Minibinder design against a bacterial phosphoribosylaminoimidazole carboxylase ATPase subunit

The target was the ATPase subunit of a bacterial phosphoribosylaminoimidazole carboxylase.

Target sequence: MADITVKNLFDGIPESLAEEKIDGLLETSAFRVERIVSRGQASPPGYWYDQEEQEWVLLLSGSAGLKFFGQDALTILKPGDSLLIPAHARHRVEWTDPAQDTVWLAFFFSG

Starting binder sequence: DEDFEEWLRRAREEEERRVRQMNAHGIGDYELVDEYEVEIDGYPYYAFVYRRRDDDGEAPRFARYVAWRRRRR

Folding the sequences together gives this model.
């Protein structure tokens, strides 16, 4: 019998954040949900994500610049912005604002 | 295999590009004001320190940490 509890995605953020904090929130056979907290982290030099899963991501606070392989324009995210990253769409995080927490909610699923 | 000096040169170039991108998109008016090596929880990092360009001398500094990849074997 599961308890029904309220959770806040802005809780539990460490004062020191050397690497992004990734917390699994929910996982089923169909999808998983993560909270990701960034504070200035960006993709390492030369690194591109190339994921087996599709990812729907929502930015709840902060700001980020994403770059998709083969596109010149930078994709800028502000609070409330969301996008679907298709499987195998190569991308990287160019920056996240170092002056504030960037909180992401990400849904991962397979077609 | 990239040695530390080559890695650092590239990391600095990317960091300056990152600052320019953020400033150009109105995210901040940041400048890089320091850098240092640090070990956090037993892992080596390089830190880049940011500050808003037009703040007085009391504005907070913000560090961004980058893991040194050549030290992971």
């Amino acid at each position: 019998m599961a308890d029904i509890t309220v959770k806040n995605l802005f809780d539990g953020i460490p004062e020191s954040l050397a690497e992004e904090k990734i917390d699994g929130l929910l996982e089923t056979s169909a999808f998983r949900v993560e909270r990701i907290v960034s504070r200035g982290q960006a993709s390492p030099p030369g690194y591109w994500y190339d994921q087996e899963e599709q990812e729907w991501v929502l930015l709840l606070s902060g700001s980020a610049g994403l770059k998709f392989f083969g596109q010149d324009a930078l994709t800028i995210l502000k609070p409330g912005d969301s996008l679907l990253i298709p499987a195998h769409a190569r991308h990287r995080v160019e920056w996240t604002d170092p002056a504030q927490d960037t909180v992401w909610l990400a849904f991962f699923f397979s077609g | 295999d990239e040695d530390f000096e080559e890695w650092l040169r590239r990391a600095r170039e990317e960091e300056e590009r990152r600052v320019r991108q953020m400033n150009a998109h109105g995210i901040g008016d940041y400048e890089l004001v320091d850098e240092y090596e640090v070990e956090i929880d037993g892992y080596p990092y390089y830190a880049f320190v940011y500050r808003r360009r037009d703040d007085d001398g009391e504005a907070p500094r913000f560090a961004r940490y980058v893991a040194w990849r050549r030290r992971r074997r």

All structures and outcomes described here were computed predictions, not laboratory measurements.

The first step made two changes to the starting binder, M22L in helix 1 and Y65R in strand 3, and the modelled interface deteriorated sharply. M22 had rested against the target's W95 and P98, and Y65 against its A18, but the variant could not be placed reliably. Either change could have disturbed these nonpolar contacts. The starting design remained the template, the best design so far and the basis for the next step.

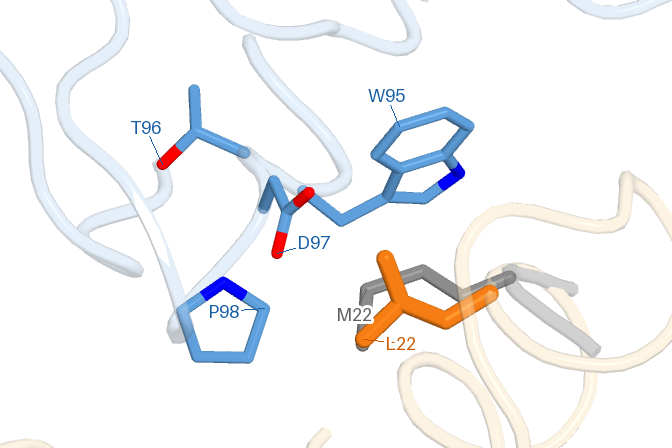
M22L beside target W95 and P98, with the old side chain in gray, the new one in orange and target residues in blue. Throughout, dashed lines are the polar contacts of just the one model drawn; the text goes by what most predictions agree on, which may be fewer bonds.

H25I, in helix 1, also made the modelled interface much worse. The histidine had lain against target I76, and with isoleucine no dependable binding position emerged. A hydrophobic side chain would seem to suit that partner, so the ring's shape or polarity may have mattered.

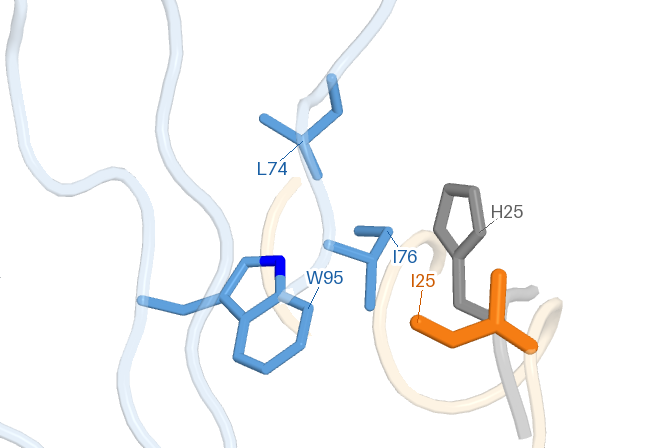
H25I near target L74, I76 and W95.

Step 3 paired R18Y in helix 1 with R64Y in strand 3, and the modelled interface deteriorated greatly. Binder R18 had hydrogen-bonded to the backbone of target E94 and touched W95, while R64 had contacted target G40 and bonded to its backbone. The variant's placement was uncertain. Tyrosine probably could not reproduce arginine's flexible reach at one or both sites.

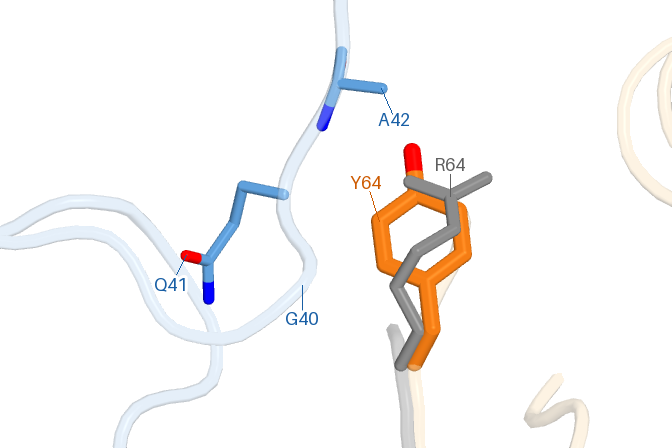
R64Y laid onto the template's pose, near target G40, Q41 and A42.

A large deterioration followed E14Y in helix 1 together with F62Y in strand 3. E14 had touched target P45 and F62 target A99, and the new complex was too uncertain to show what replaced those contacts. Extra bulk at 14 or the added hydroxyl at 62 could have been responsible.

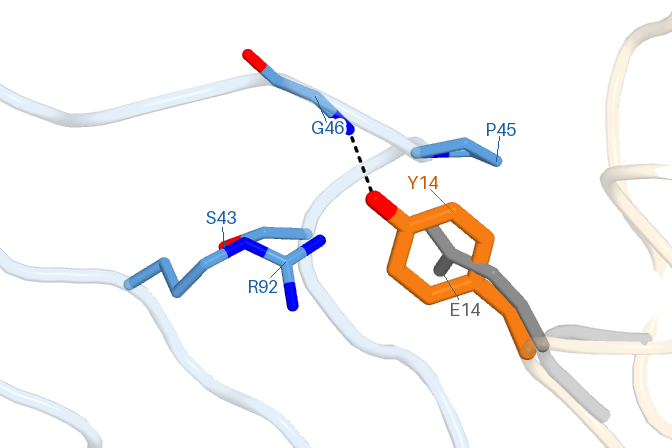
E14Y near target S43, P45 and R92.

I40V, in strand 1, left the modelled interface about level. Valine met target A18 as isoleucine had, suggesting that this small contact did not need the extra carbon. The change was not kept.

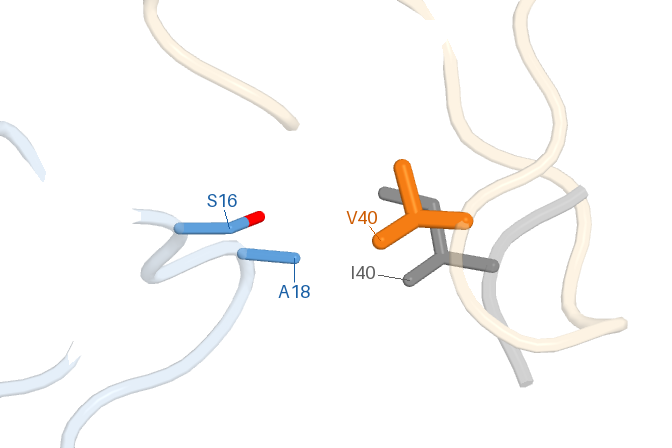
I40V beside target S16 and A18.

Y65E likewise made little difference and was not adopted. Glutamate preserved the contact with target A18, so an aromatic ring appeared dispensable there. Elsewhere, binder R18 gained a hydrogen bond to the backbone of target S43.

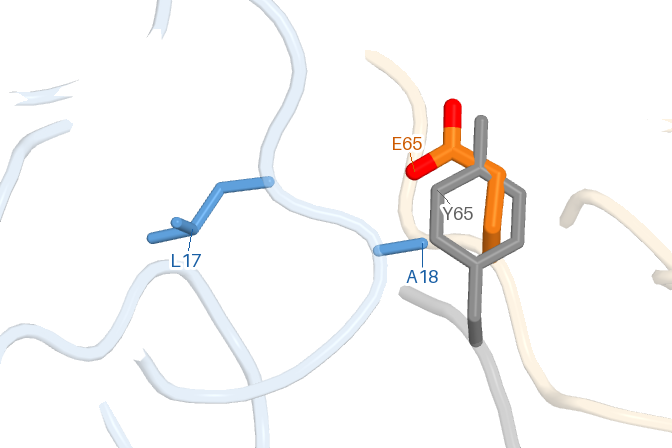
Y65E beside target L17 and A18.

Step 7 tried M22L alone, and the modelled interface deteriorated. The binder no longer had a well-defined position on the target. Methionine's flexible, unbranched chain may have fitted against target W95 and P98 in a way that branched leucine could not, despite their similar hydrophobicity.

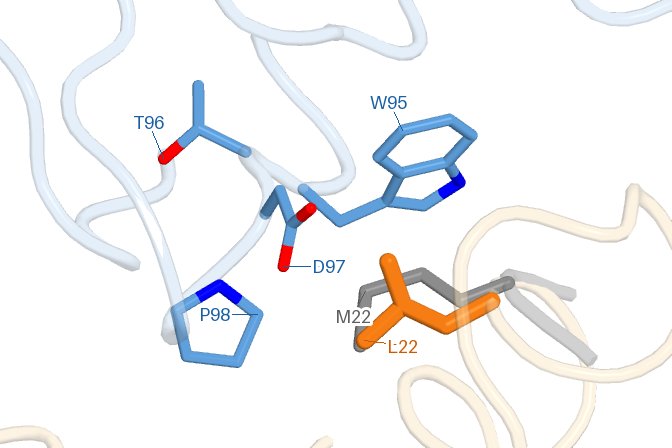
M22L beside the target stretch from W95 to P98.

With R10M in helix 1 and R52E in strand 2, the modelled interface worsened. Neither residue at position 10 made a consistent target contact, and glutamate lost the marginal one between R52 and target A99. Binder R18 again gained its bond to target S43. These contacts did not explain the decline.

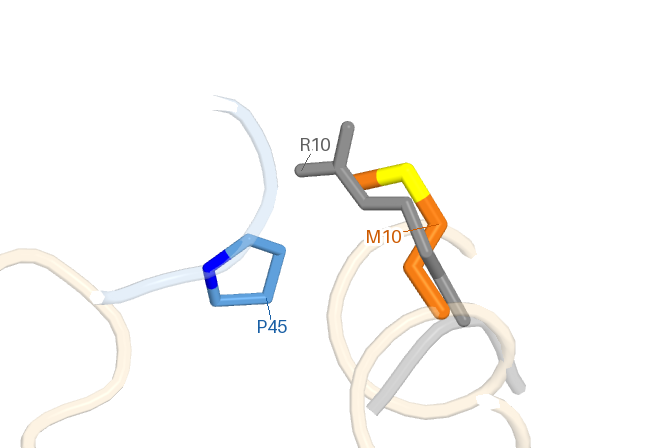
R10M shown with target P45.

A11N, in helix 1, improved the modelled interface. Alanine had made no lasting contact, whereas the longer asparagine reached target P45, plausibly extending the helix's footprint. Binder E14 came near the like-charged target E94, and binder R18 bonded to the backbone of target S43. That bond had also appeared in steps 6 and 8 without a benefit, making the P45 contact the likelier explanation. A11N entered the template.

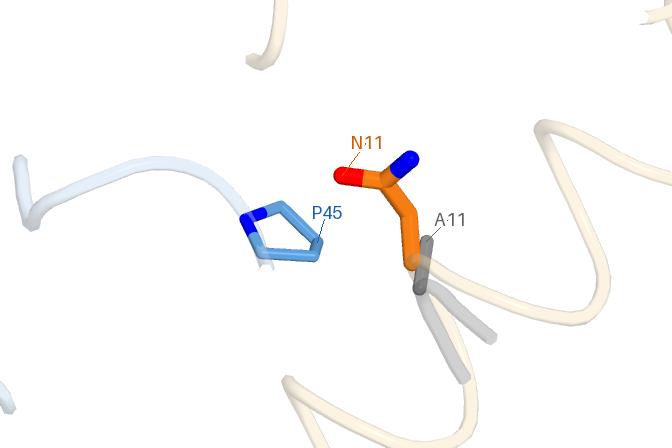
A11N beside target P45.

Step 10 combined R18Y with Y30I in strand 1, and the modelled interface deteriorated severely. In the new template, R18 lay against target A42, E94 and W95 and bonded to the backbones of S43 and E94. Binder Y30 bonded to target D97 and covered P98 and A99. The variant found no reliable placement, and the loss could not be assigned to either change alone.

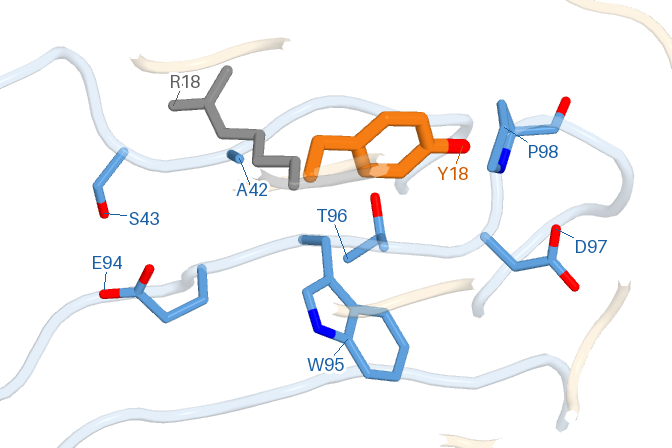
R18Y laid onto the template's pose, near target A42, S43, E94 and W95.

Y30R alone was enough for a steep deterioration. Arginine might have paired with the acidic target D97, yet no convincing complex emerged. Tyrosine probably suited this loop because it offered both a hydroxyl for D97 and a flat ring for P98 and A99.

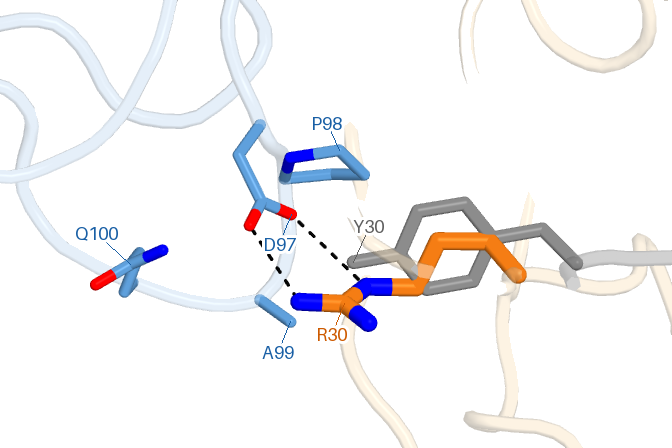
Y30R beside target D97, P98 and A99.

The modelled interface also fared far worse with R18H and Y30S, which left the binder's position unresolved. Both replacements were shorter. Histidine may have fallen short of the target backbone at S43 and E94, and serine kept a hydroxyl without the ring that had carried it toward target D97.

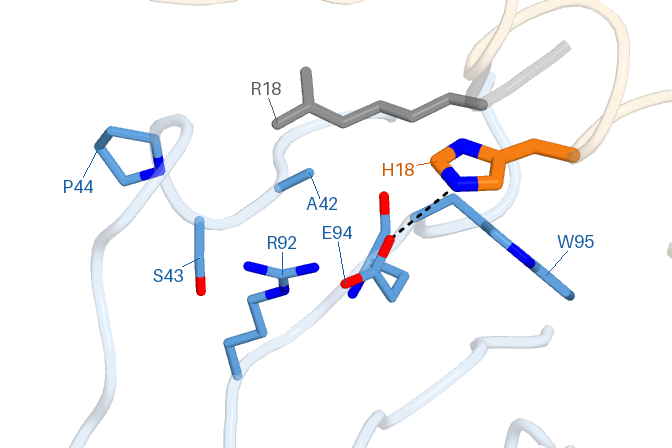
R18H near target S43, R92, E94 and W95.

Step 13 made the single change R18N, and the modelled interface deteriorated heavily. No trustworthy pose remained, even with Y30 intact. Although binder R18 had sat near the positive target R92, its length and its ability to donate hydrogen bonds to separate stretches of backbone seemed to outweigh that repulsion.

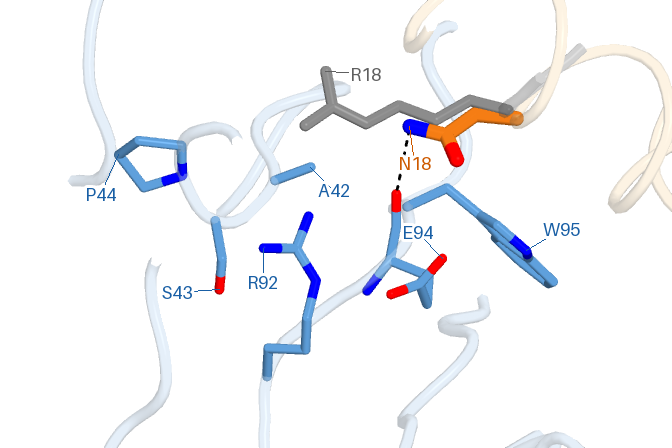
R18N near target A42, S43, R92 and E94.

Y65I made the modelled interface worse. Isoleucine still touched target A18, but binder I40 lost its own contact with that residue, while binder R64 gained a bond to the backbone of target A42. Since glutamate had been tolerated at 65 in the earlier template, isoleucine's branching near the backbone was a more plausible cause than the missing ring.

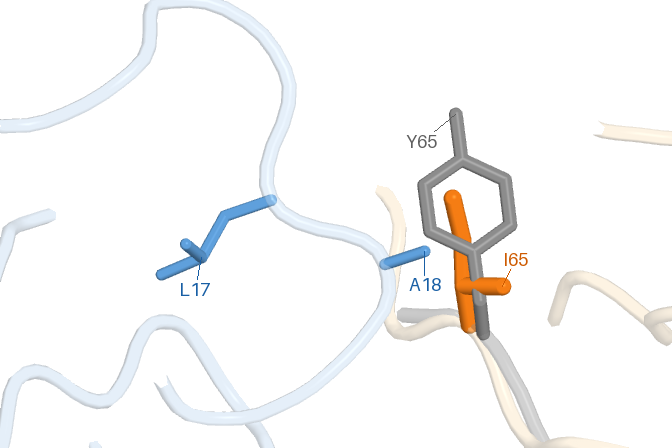
Y65I beside target L17 and A18.

Step 15 brought R64V and A67P into strand 3, and the modelled interface improved greatly. Valine gave up arginine's hydrogen bond to target G40, stayed against that residue and added a contact with target P98. Proline at 67 only grazed target E19, as alanine had. A compact nonpolar side chain may have fitted better between G40 and P98, or proline may have favorably constrained the strand, but neither change was tried alone. Both joined A11N in the template.

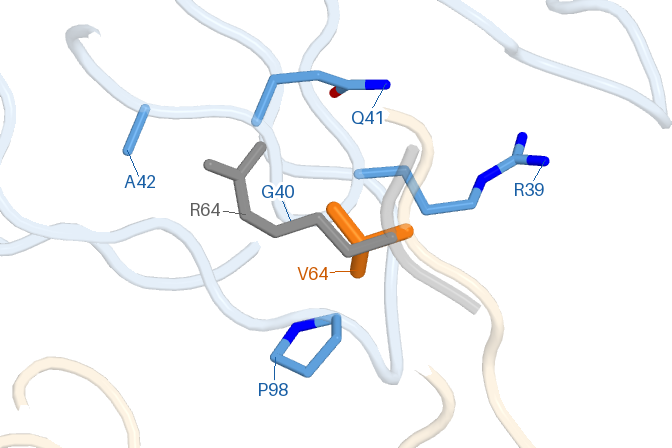
R64V near target G40, Q41, A42 and P98.

H25E with Y45L, the latter in strand 2, caused a large deterioration. H25 had met target I76, while Y45 had lain across target A18 and E19 and hydrogen-bonded to E19. The variant could not be positioned with confidence. Leucine had no hydroxyl to offer and glutamate put a charge at a hydrophobic contact, so either could have contributed.

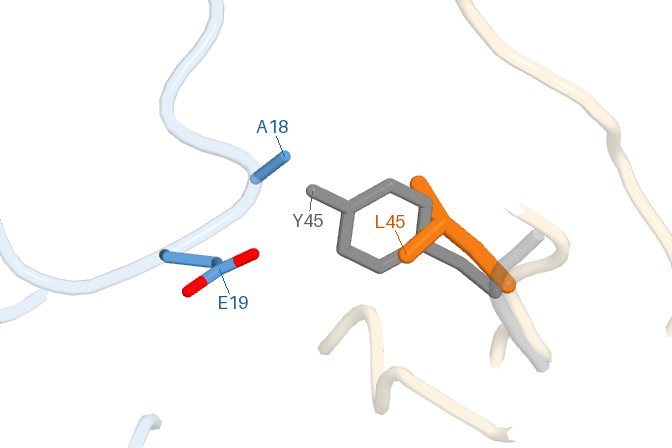
Y45L laid onto the template's pose, beside target A18 and E19.

After E14A and M22L, the modelled interface was far poorer. In the template, E14 touched target P45 and formed a salt bridge with target R92. The variant adopted a different pose, in which A14 had no consistent partner and L22 only brushed the target's I22 instead of sitting on W95 and P98. M22L had already done harm alone, so the cost of losing the salt bridge remained unclear.

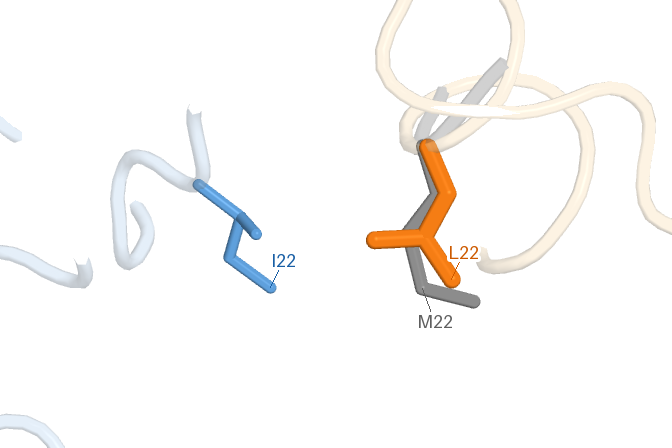
M22L near target I22, with the old binder laid onto the new pose.

Q21Y, in helix 1, made the modelled interface deteriorate drastically. Glutamine had both leaned on target W95 and hydrogen-bonded to it, and tyrosine yielded no credible placement. The larger, stiffer side chain probably could not keep that geometry.

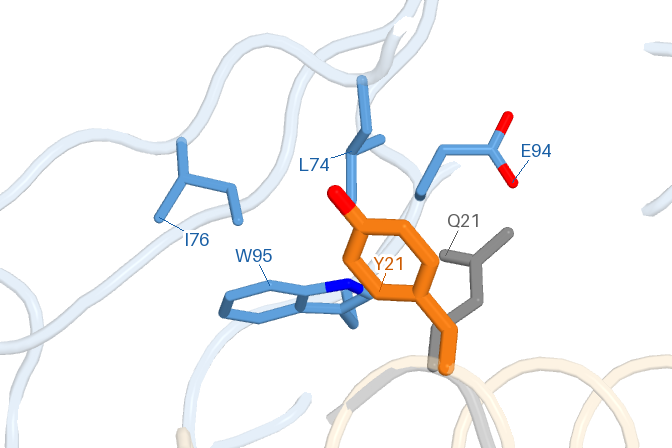
Q21Y laid onto the template's pose, near target L74, I76 and W95.

Step 19 changed helix 1 with E14D and R17P, and the modelled interface again deteriorated sharply. E14 and R17 had formed salt bridges with target R92 and E94 respectively, although R17 also lay near R92. The variant's pose was uncertain. Proline may have broken the helix, and the shorter aspartate may have missed its partner.

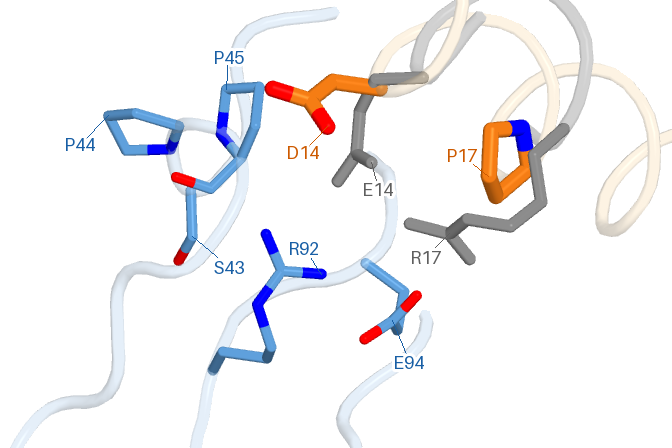
E14D and R17P laid onto the template's pose, near target P45, R92 and E94.

The best design was the template from step 15, carrying A11N, R64V and A67P. Its interface was predicted with confidence and was much improved over the start.

Final binder sequence: DEDFEEWLRRNREEEERRVRQMNAHGIGDYELVDEYEVEIDGYPYYAFVYRRRDDDGEAPRFAVYVPWRRRRR

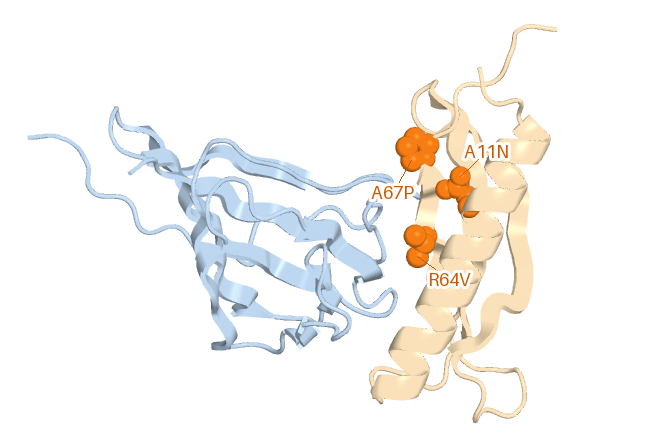
The final complex, with the target in pale blue, the binder in pale orange and the side chains from A11N, R64V and A67P as orange spheres.

The predictions favored a binder that closely fitted target W95 and the loop from D97 to A99. Single changes gave the clearest support to these binder residues: a long hydrogen-bond donor at R18, an amide at Q21, a flexible nonpolar chain at M22, histidine at 25 against target I76, and a ring with a hydroxyl at Y30. Binder I27 and Y50 also touched this region but were never varied. Around that core, the predictions favored asparagine at 11 reaching target P45, and a compact valine at 64 together with proline at 67. Keeping the binder's charged E14 and R17 and aromatic Y45 and F62 was supported only by combined changes.

The contacts with target A18 were more forgiving, accepting valine at binder position 40 and glutamate at 65, though not isoleucine at 65. The predictions disfavored shortening R18, enlarging Q21, introducing a branch at M22 and removing the ring from H25 or Y30, even when the replacement looked chemically suited to its neighbor on the target.